Biochemist: The target is a TNase-like domain-containing protein from Caulobacterales, with this sequence: MTMLAILSAGIIACTAPNVHDGDTLRCGKTSIRLFGVDAPEVRRGKTPAEPLAYDARDLLVSLTRERVGCRVVDQDRYGRQVARCWSSASPDLNAAMIRSGLATEWRAYSKGAYTEAQAEAKAAGRGAWAPGAAPRKAR

The starting minibinder is: DEEENKRLKKIIEEYKQEYFKADKKEQKIIISKLIKILEKAEKKGNPEIEKELGDTFLDIYDFVEANN

Here is the predicted structure of the unmutated complex.
Amino acid sequence: MTMLAILSAGIIACTAPNVHDGDTLRCGKTSIRLFGVDAPEVRRGKTPAEPLAYDARDLLVSLTRERVGCRVVDQDRYGRQVARCWSSASPDLNAAMIRSGLATEWRAYSKGAYTEAQAEAKAAGRGAWAPGAAPRKAR
Amino acid sequence: DEEENKRLKKIIEEYKQEYFKADKKEQKIIISKLIKILEKAEKKGNPEIEKELGDTFLDIYDFVEANN
């Protein structure tokens, strides 16, 4: 398995991404966080998974079965690359996760970059926006 | 619009073909130009151009891997 960490400054190509949850990928040793995407947390030790956490992870898995490209836009304090990503299945993985309703926009960070994707999810009652869905913490 | 997207796709394809012929110095310049187009497409929410650029970067990756 060959991972090309950077083709040039700011771009990472990933041939076999490992999906941790609906907003985090790993490419070998490199951890990639989807810019502006807040997915429900998977189980963490004794802390149970949030509602829809595995649905969100499964969607991202389905979108990343083939190669993934990421444009790095930031690095967080944990050393993760914060990026906008694409694959052959989706030209904008970040927007796709939000449009599904299985993740929400972290608007304070992304400054509304995904407003239209989230509005679409809300209007269609998808995922977290479905009638009767458990509320998510505000961001 | 439809005409602008057709124009941008042609420009993107031309940059890709130049990348395949360029030395490493010119390749970095070409990547920078492609990234600028991508940033504009992301800002406008232009999924057609975002897809074209994503496909282009993956093609460039394939070229780099084939020549290692």

Structural biologist: All the structures and outcomes here are computed predictions, untested by experiment.

Biochemist: The first trial gives the binder methionine in place of Ile35 and glutamate in place of Leu58. Does that help or harm?

Structural biologist: It harms predicted binding. Ile35 rests against target Ile11, while Leu58 lies against target Arg67 and shares a backbone hydrogen bond with it. The variant has no reliable placement, and neither swap can be blamed separately.

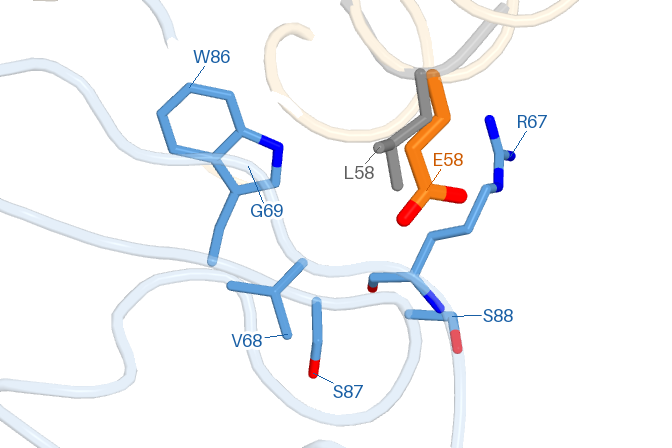
Glutamate in place of Leu58, overlaid on the earlier pose near target Arg67 and Trp86, with the old side chain gray, the new orange and target residues blue. Each close-up shows one of several predicted models, with close polar atoms joined by dashes; a bond that most other predictions lack is treated as absent in the text.

Biochemist: Does tyrosine in place of Gly54 sacrifice predicted binding strength?

Structural biologist: Yes, modelled strength drops. Gly54 makes a backbone hydrogen bond with target Trp86, and with tyrosine the binding arrangement becomes uncertain. Having no side chain probably lets glycine bring its helix close.

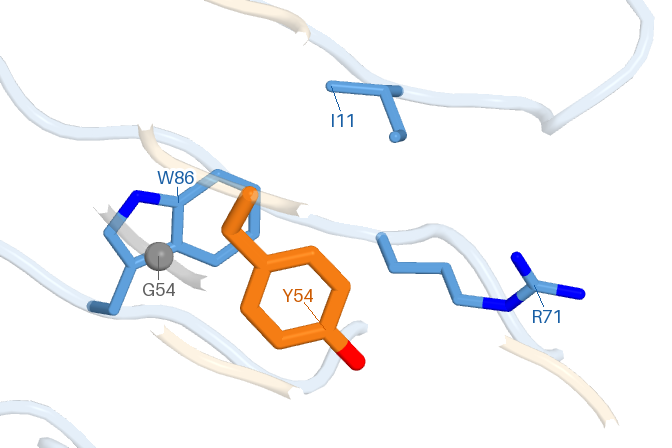
Tyrosine in place of Gly54, with target Ile11, Arg71 and Trp86.

Biochemist: Rate threonine in place of Asp62: positive, negative or null?

Structural biologist: Negative for predicted affinity. Asp62 forms a salt bridge with target Arg67. Neutral threonine cannot pair with that charge, which may be why no convincing complex emerges.

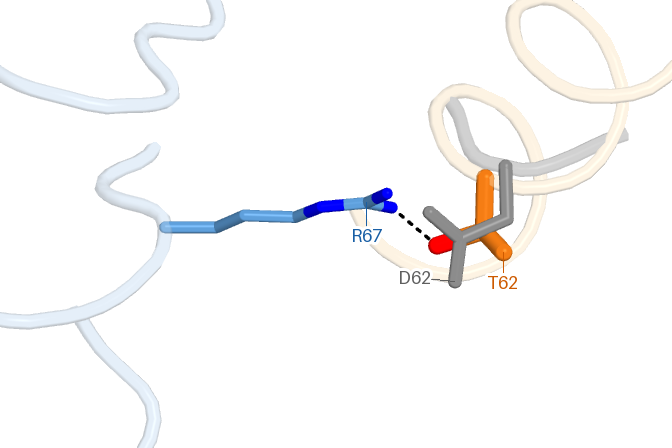
Threonine in place of Asp62, with target Arg67.

Biochemist: Would alanine in place of Phe57 strengthen the modelled grip?

Structural biologist: No, it is predicted to weaken it. Phe57 nestles against target Ile11 and Trp86. A methyl group probably leaves that hydrophobic patch poorly covered, and the binder's position becomes unclear.

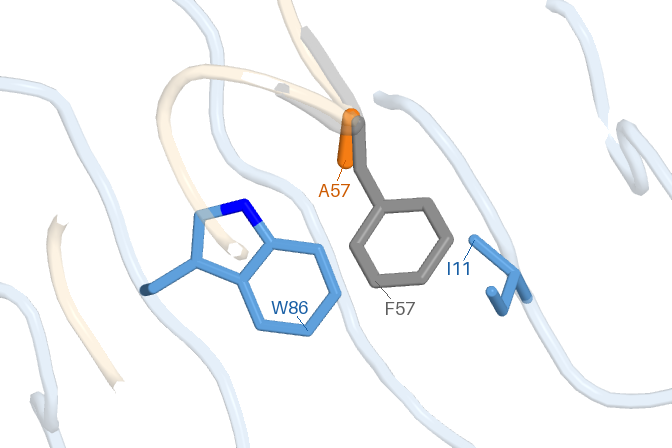
Alanine in place of Phe57, overlaid on the earlier pose beside target Ile11 and Trp86.

Biochemist: Evaluate tryptophan in place of Val64: better binder, worse or equivalent?

Structural biologist: Worse, as computed. Val64 touches target Leu7, whereas the variant has no dependable fit. Both side chains are hydrophobic, so bulk may be the trouble.

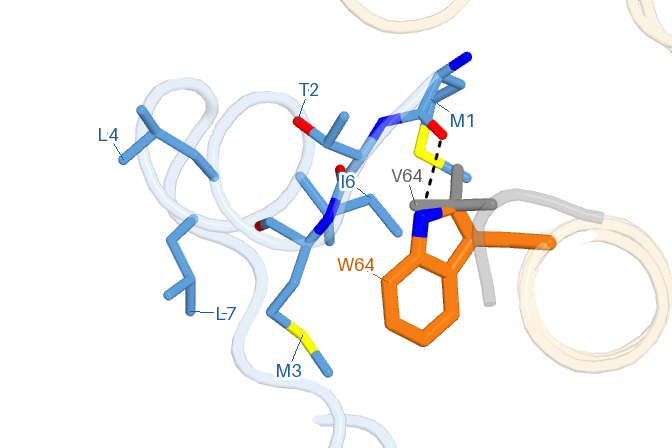
Tryptophan in place of Val64, with target Met3, Leu4 and Leu7.

Biochemist: Tell me plainly whether isoleucine in place of Glu50 helps or harms.

Structural biologist: Neither, really, in the predictions, so the starting design remains the parent sequence. Glu50 sits near target Asp92, negative beside negative. Isoleucine removes that pairing but only grazes target Trp86. Meanwhile, binder Ile31 and Ile35 lose their packing and Leu58 its hydrogen bond, perhaps cancelling any benefit.

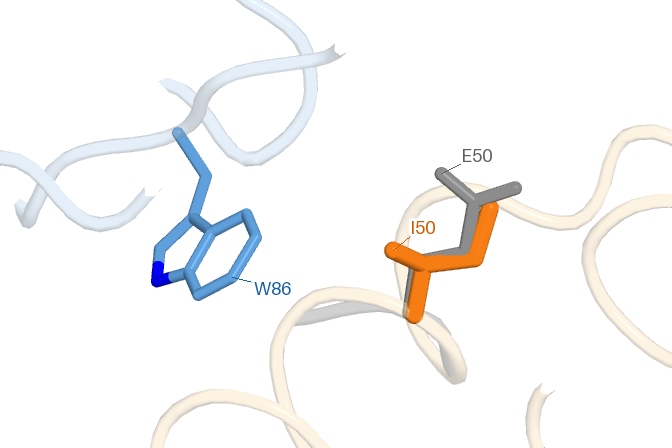
Isoleucine in place of Glu50 near target Trp86, with the old binder overlaid on the new pose.

Biochemist: Do alanine in place of Ile35 and methionine in place of Glu50 sacrifice predicted strength?

Structural biologist: No, computed strength improves greatly, and this becomes the parent sequence. Ala35 still meets target Ile11, and Met50 lies against target Asp92 without the repulsion. Binder Lys28 gains contact with target Ser8, and binder Ile31 with target Leu7 and Ile11. The smaller alanine may let the second helix settle closer, but the credit belongs to the pair.

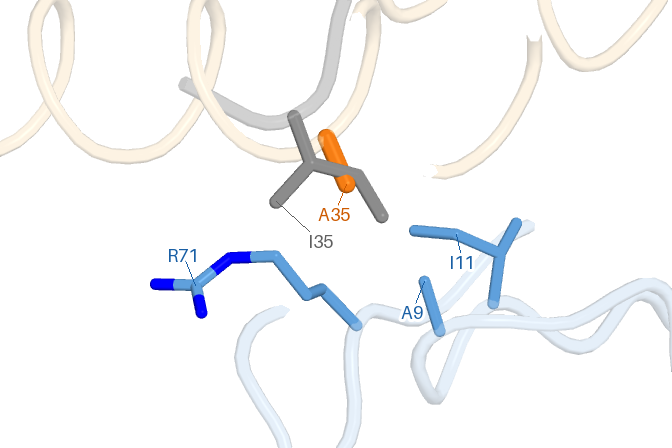
Alanine in place of Ile35, with target Ala9, Ile11 and Arg71.

Biochemist: How do you rate serine in place of Lys28 with asparagine in place of Ile31?

Structural biologist: Strongly negative for expected affinity. Lys28 has packing and a backbone hydrogen bond with target Ser8, which serine hardly reaches. Asn31 hydrogen-bonds to Ser8 but gives up isoleucine's packing against target Leu7, Ser8 and Ile11, and binder Ala35 loses Ile11 too. The polar bond seems a poor trade for that hydrophobic cover.

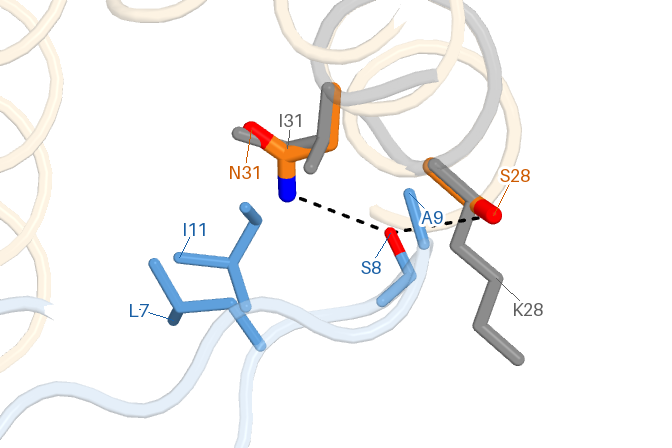
Serine in place of Lys28 and asparagine in place of Ile31, with target Leu7, Ser8 and Ile11.

Biochemist: Would lysine in place of Phe57 tighten the predicted hold?

Structural biologist: No, the modelled hold is far weaker, with no trustworthy placement. A charge is probably unwelcome where the ring meets target Ile11 and Trp86.

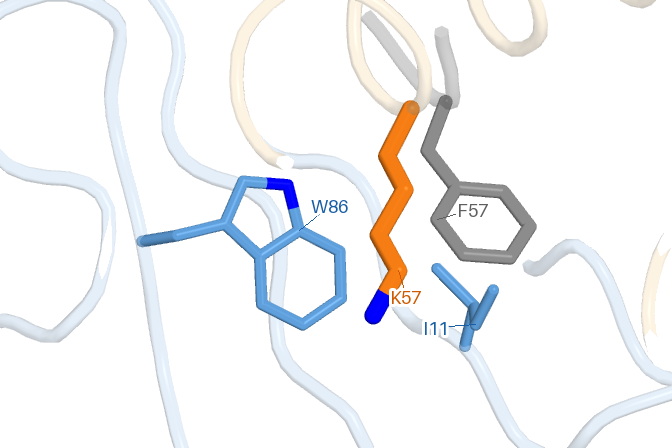
Lysine in place of Phe57, with target Ile11 and Trp86.

Biochemist: Is the binder better, worse or equivalent with tyrosine in place of Ile60?

Structural biologist: Worse, by prediction. Ile60 only brushes target Leu7, and tyrosine finds no lasting contact. Binder Ile31 also loses target Ile11, and binder Tyr61 loses a hydrogen bond to target Thr15, suggesting that the ring disturbs its neighbors.

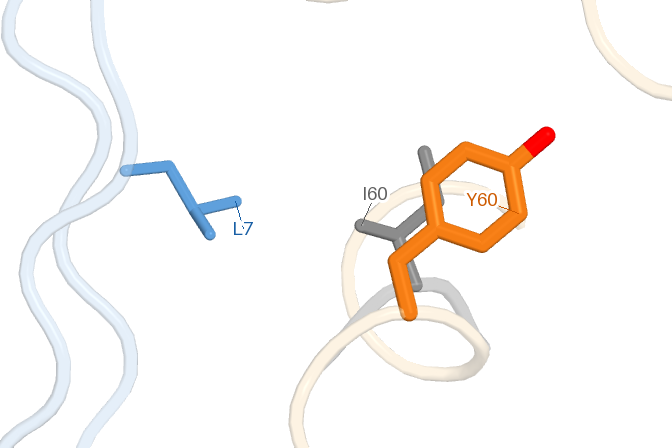
Tyrosine in place of Ile60, with target Leu7.

Biochemist: Does a trial with leucine in place of Gly54 and valine in place of Phe57 help or harm?

Structural biologist: It harms computed binding. Leu54 trades glycine's backbone hydrogen bond for packing against target Trp86, Ser87 and Ser88. Val57 keeps target Ile11 and adds Ala13, but loses Trp86. Nearby contacts shuffle, with binder Met50 moving from target Asp92 to Trp86 and binder Leu58 leaving Trp86. The helix appears to sit differently, and less well.

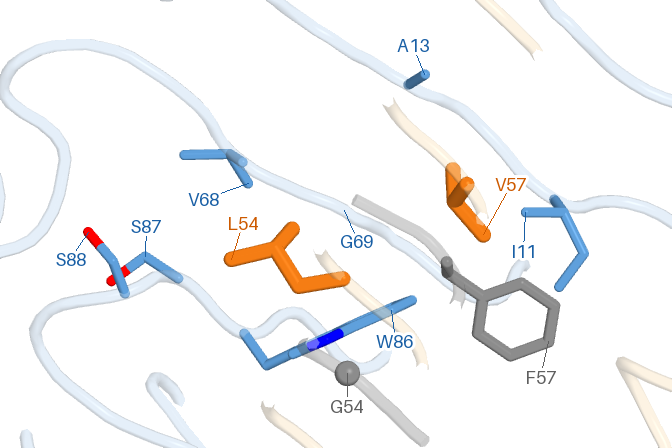
Leucine in place of Gly54 and valine in place of Phe57, with target Ile11, Ala13 and Trp86.

Biochemist: Do tyrosine in place of Ala35 and tryptophan in place of Phe57 cost any modelled strength?

Structural biologist: Yes, the predicted loss is large. Both original residues touch target Ile11, and Phe57 also meets target Trp86. Enlarging both may overcrowd that patch, though the variant yields no credible arrangement to inspect.

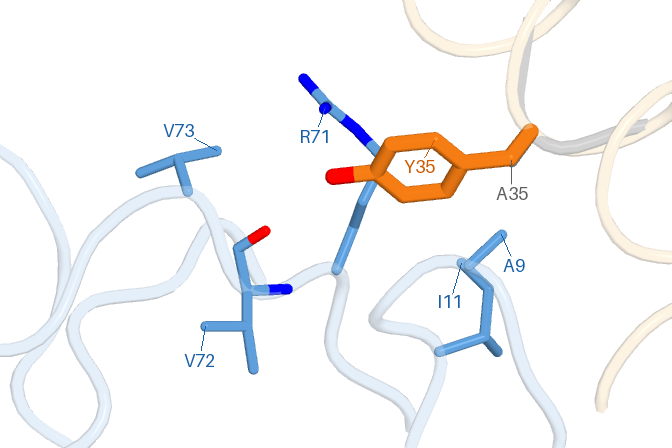
Tyrosine in place of Ala35, overlaid on the earlier pose near target Ile11 and Arg71.

Biochemist: Positive, negative or null for tryptophan in place of Gly54?

Structural biologist: Very negative for predicted affinity. Tryptophan spreads over target Ile11, Gly69, Cys70 and Trp86, but the backbone hydrogen bond disappears. Binder Ile31, Leu38 and Lys51 also lose target Ile11, Trp86 and Pro91, respectively. As with tyrosine and leucine, bulk here seems to prevent a close approach.

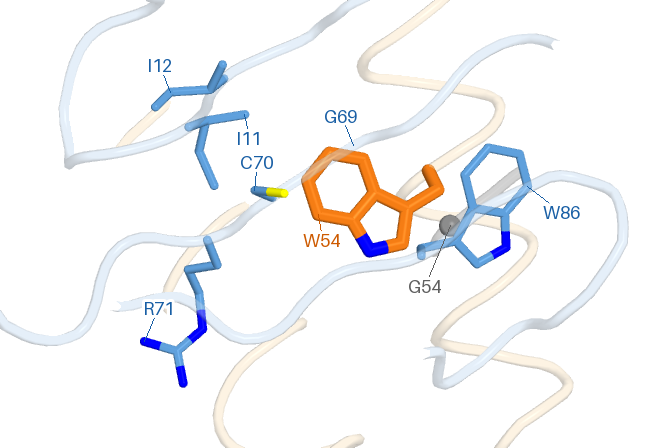
Tryptophan in place of Gly54, with target Ile11, Gly69, Cys70 and Trp86.

Biochemist: Would proline in place of Phe57 strengthen the computed grip?

Structural biologist: No, it is expected to weaken sharply, and no clear binding mode remains. Proline removes the ring that covers target Ile11 and Trp86 and, lacking a backbone amide hydrogen, may also distort the third helix.

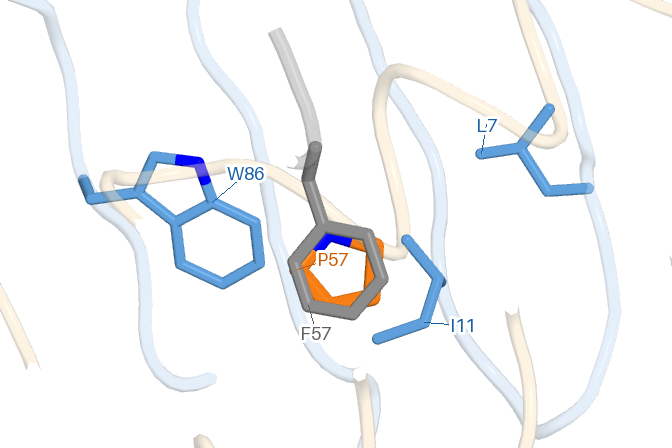
Proline in place of Phe57, overlaid on the earlier pose near target Leu7, Ile11 and Trp86.

Biochemist: Evaluate phenylalanine in place of Leu38.

Structural biologist: A much worse binder, as modelled. Leu38 fits against target Arg71 and Trp86, while the variant cannot be placed with confidence. The space may suit a branched side chain better than a broad, rigid ring.

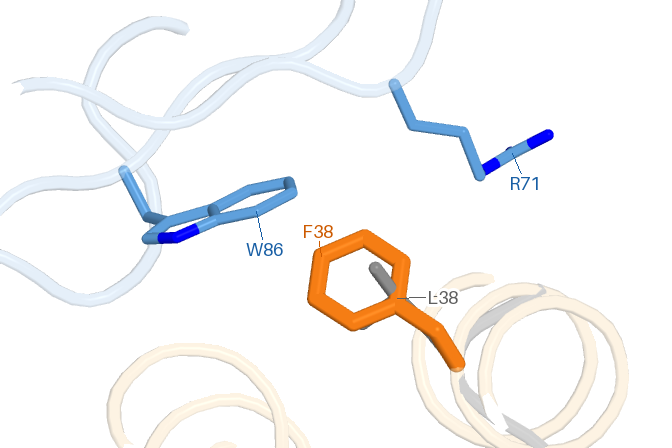
Phenylalanine in place of Leu38, overlaid on the earlier pose beside target Arg71 and Trp86.

Biochemist: Does glutamine in place of Glu42 help or harm?

Structural biologist: It helps predicted binding and joins the parent sequence. Glu42 forms salt bridges with target Arg71 and Arg84. Glutamine keeps the packing against Arg84, hydrogen-bonds to Arg71 and makes a backbone hydrogen bond with Arg84. A neutral amide costs less to strip of water, which might outweigh the lost charge pairing.

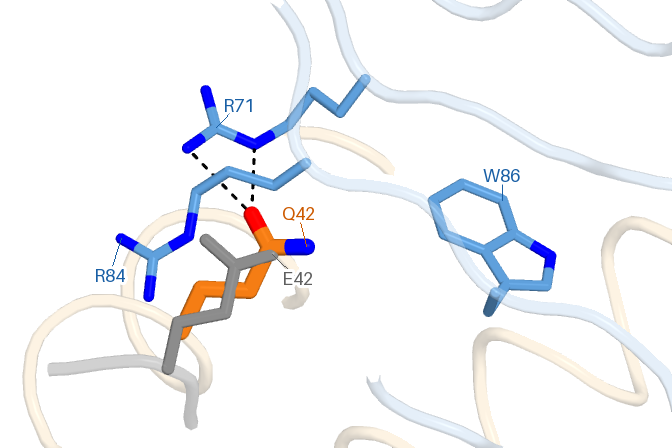
Glutamine in place of Glu42, with target Arg71, Arg84 and Trp86.

Biochemist: Does glutamate in place of Asp62 sacrifice expected strength?

Structural biologist: Yes, a great deal in the predictions. Either residue lies against target Arg67 and forms the salt bridge. However, binder Lys28 loses its backbone hydrogen bond to target Ser8, and binder Ile31 and Tyr61 lose target Ile11 and Cys14, respectively. Accommodating the longer side chain may shift the whole binder.

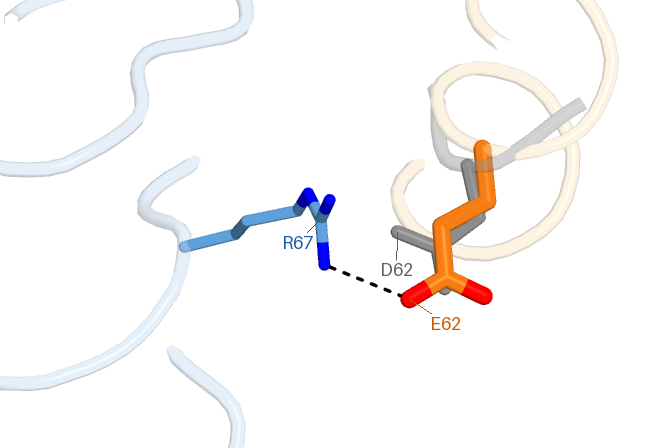
Glutamate in place of Asp62, with target Arg67.

Biochemist: Rate glutamine in place of Glu65.

Structural biologist: Positive for computed affinity, so the parent sequence takes this swap. Glu65 has no consistent partner on the target, and glutamine only skims target Met3, Leu4 and Ala5. Such faint contacts don't explain the gain.

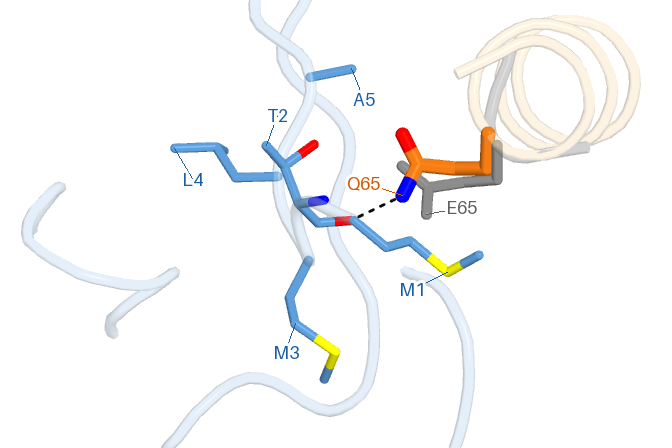
Glutamine in place of Glu65, with target Met3, Leu4 and Ala5.

Biochemist: Would threonine in place of Ile31 and methionine in place of Tyr61 strengthen the predicted grip?

Structural biologist: No, the modelled grip weakens. Thr31 keeps target Ser8 but loses Leu7 and Ile11. Met61 still lies against target Ala13, Cys14 and Arg67 and touches Thr15, but lacks tyrosine's hydrogen bonds to target Thr15 and the Met3 backbone. Either loss could be responsible.

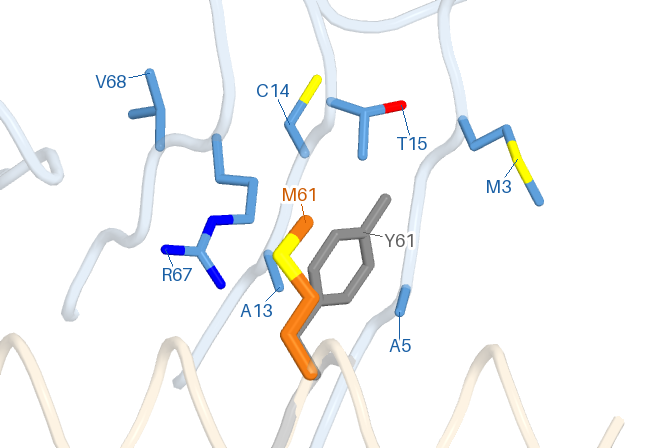
Methionine in place of Tyr61, with target Met3, Ala13, Cys14, Thr15 and Arg67.

Biochemist: Which design comes out best overall?

Structural biologist: The one with alanine in place of Ile35, methionine in place of Glu50, and glutamine in place of both Glu42 and Glu65. It is predicted to bind far better than the start, with a confidently modelled interface: DEEENKRLKKIIEEYKQEYFKADKKEQKIIISKLAKILEKAQKKGNPEIMKELGDTFLDIYDFVQANN

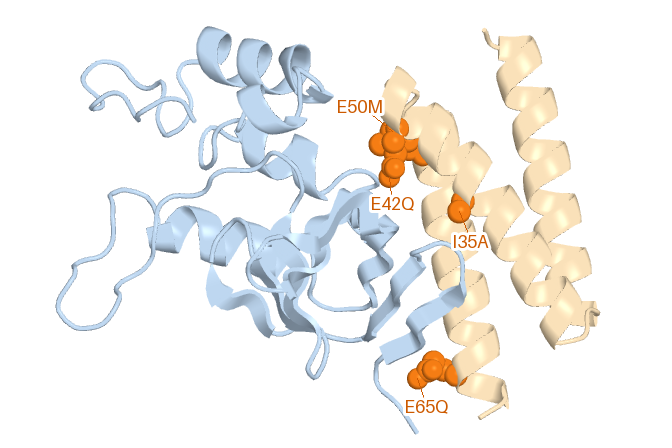
The whole final complex, with the target pale blue, the binder pale orange and side chains that differ from the start as orange spheres.

Biochemist: So what does this target want from a binder?

Structural biologist: The predictions favor closely fitted hydrophobic cover over target Leu7, Ile11 and Trp86, supplied by binder Ile31, Ala35, Leu38 and Phe57, with Gly54 allowing a backbone hydrogen bond. Around that core, they favor binder Lys28 at target Ser8, binder Tyr61 hydrogen-bonding to target Met3 and Thr15, and the binder's short Asp62 paired with target Arg67. Neutral Gln42, Met50 and Gln65 are preferred over glutamates, although the evidence for Met50, as for Lys28, Ile31, Ala35 and Tyr61, comes from paired swaps.

They argue against added bulk at binder positions 38, 54, 60 and 64, a small, charged or helix-breaking residue at 57, and either threonine or the longer glutamate at 62.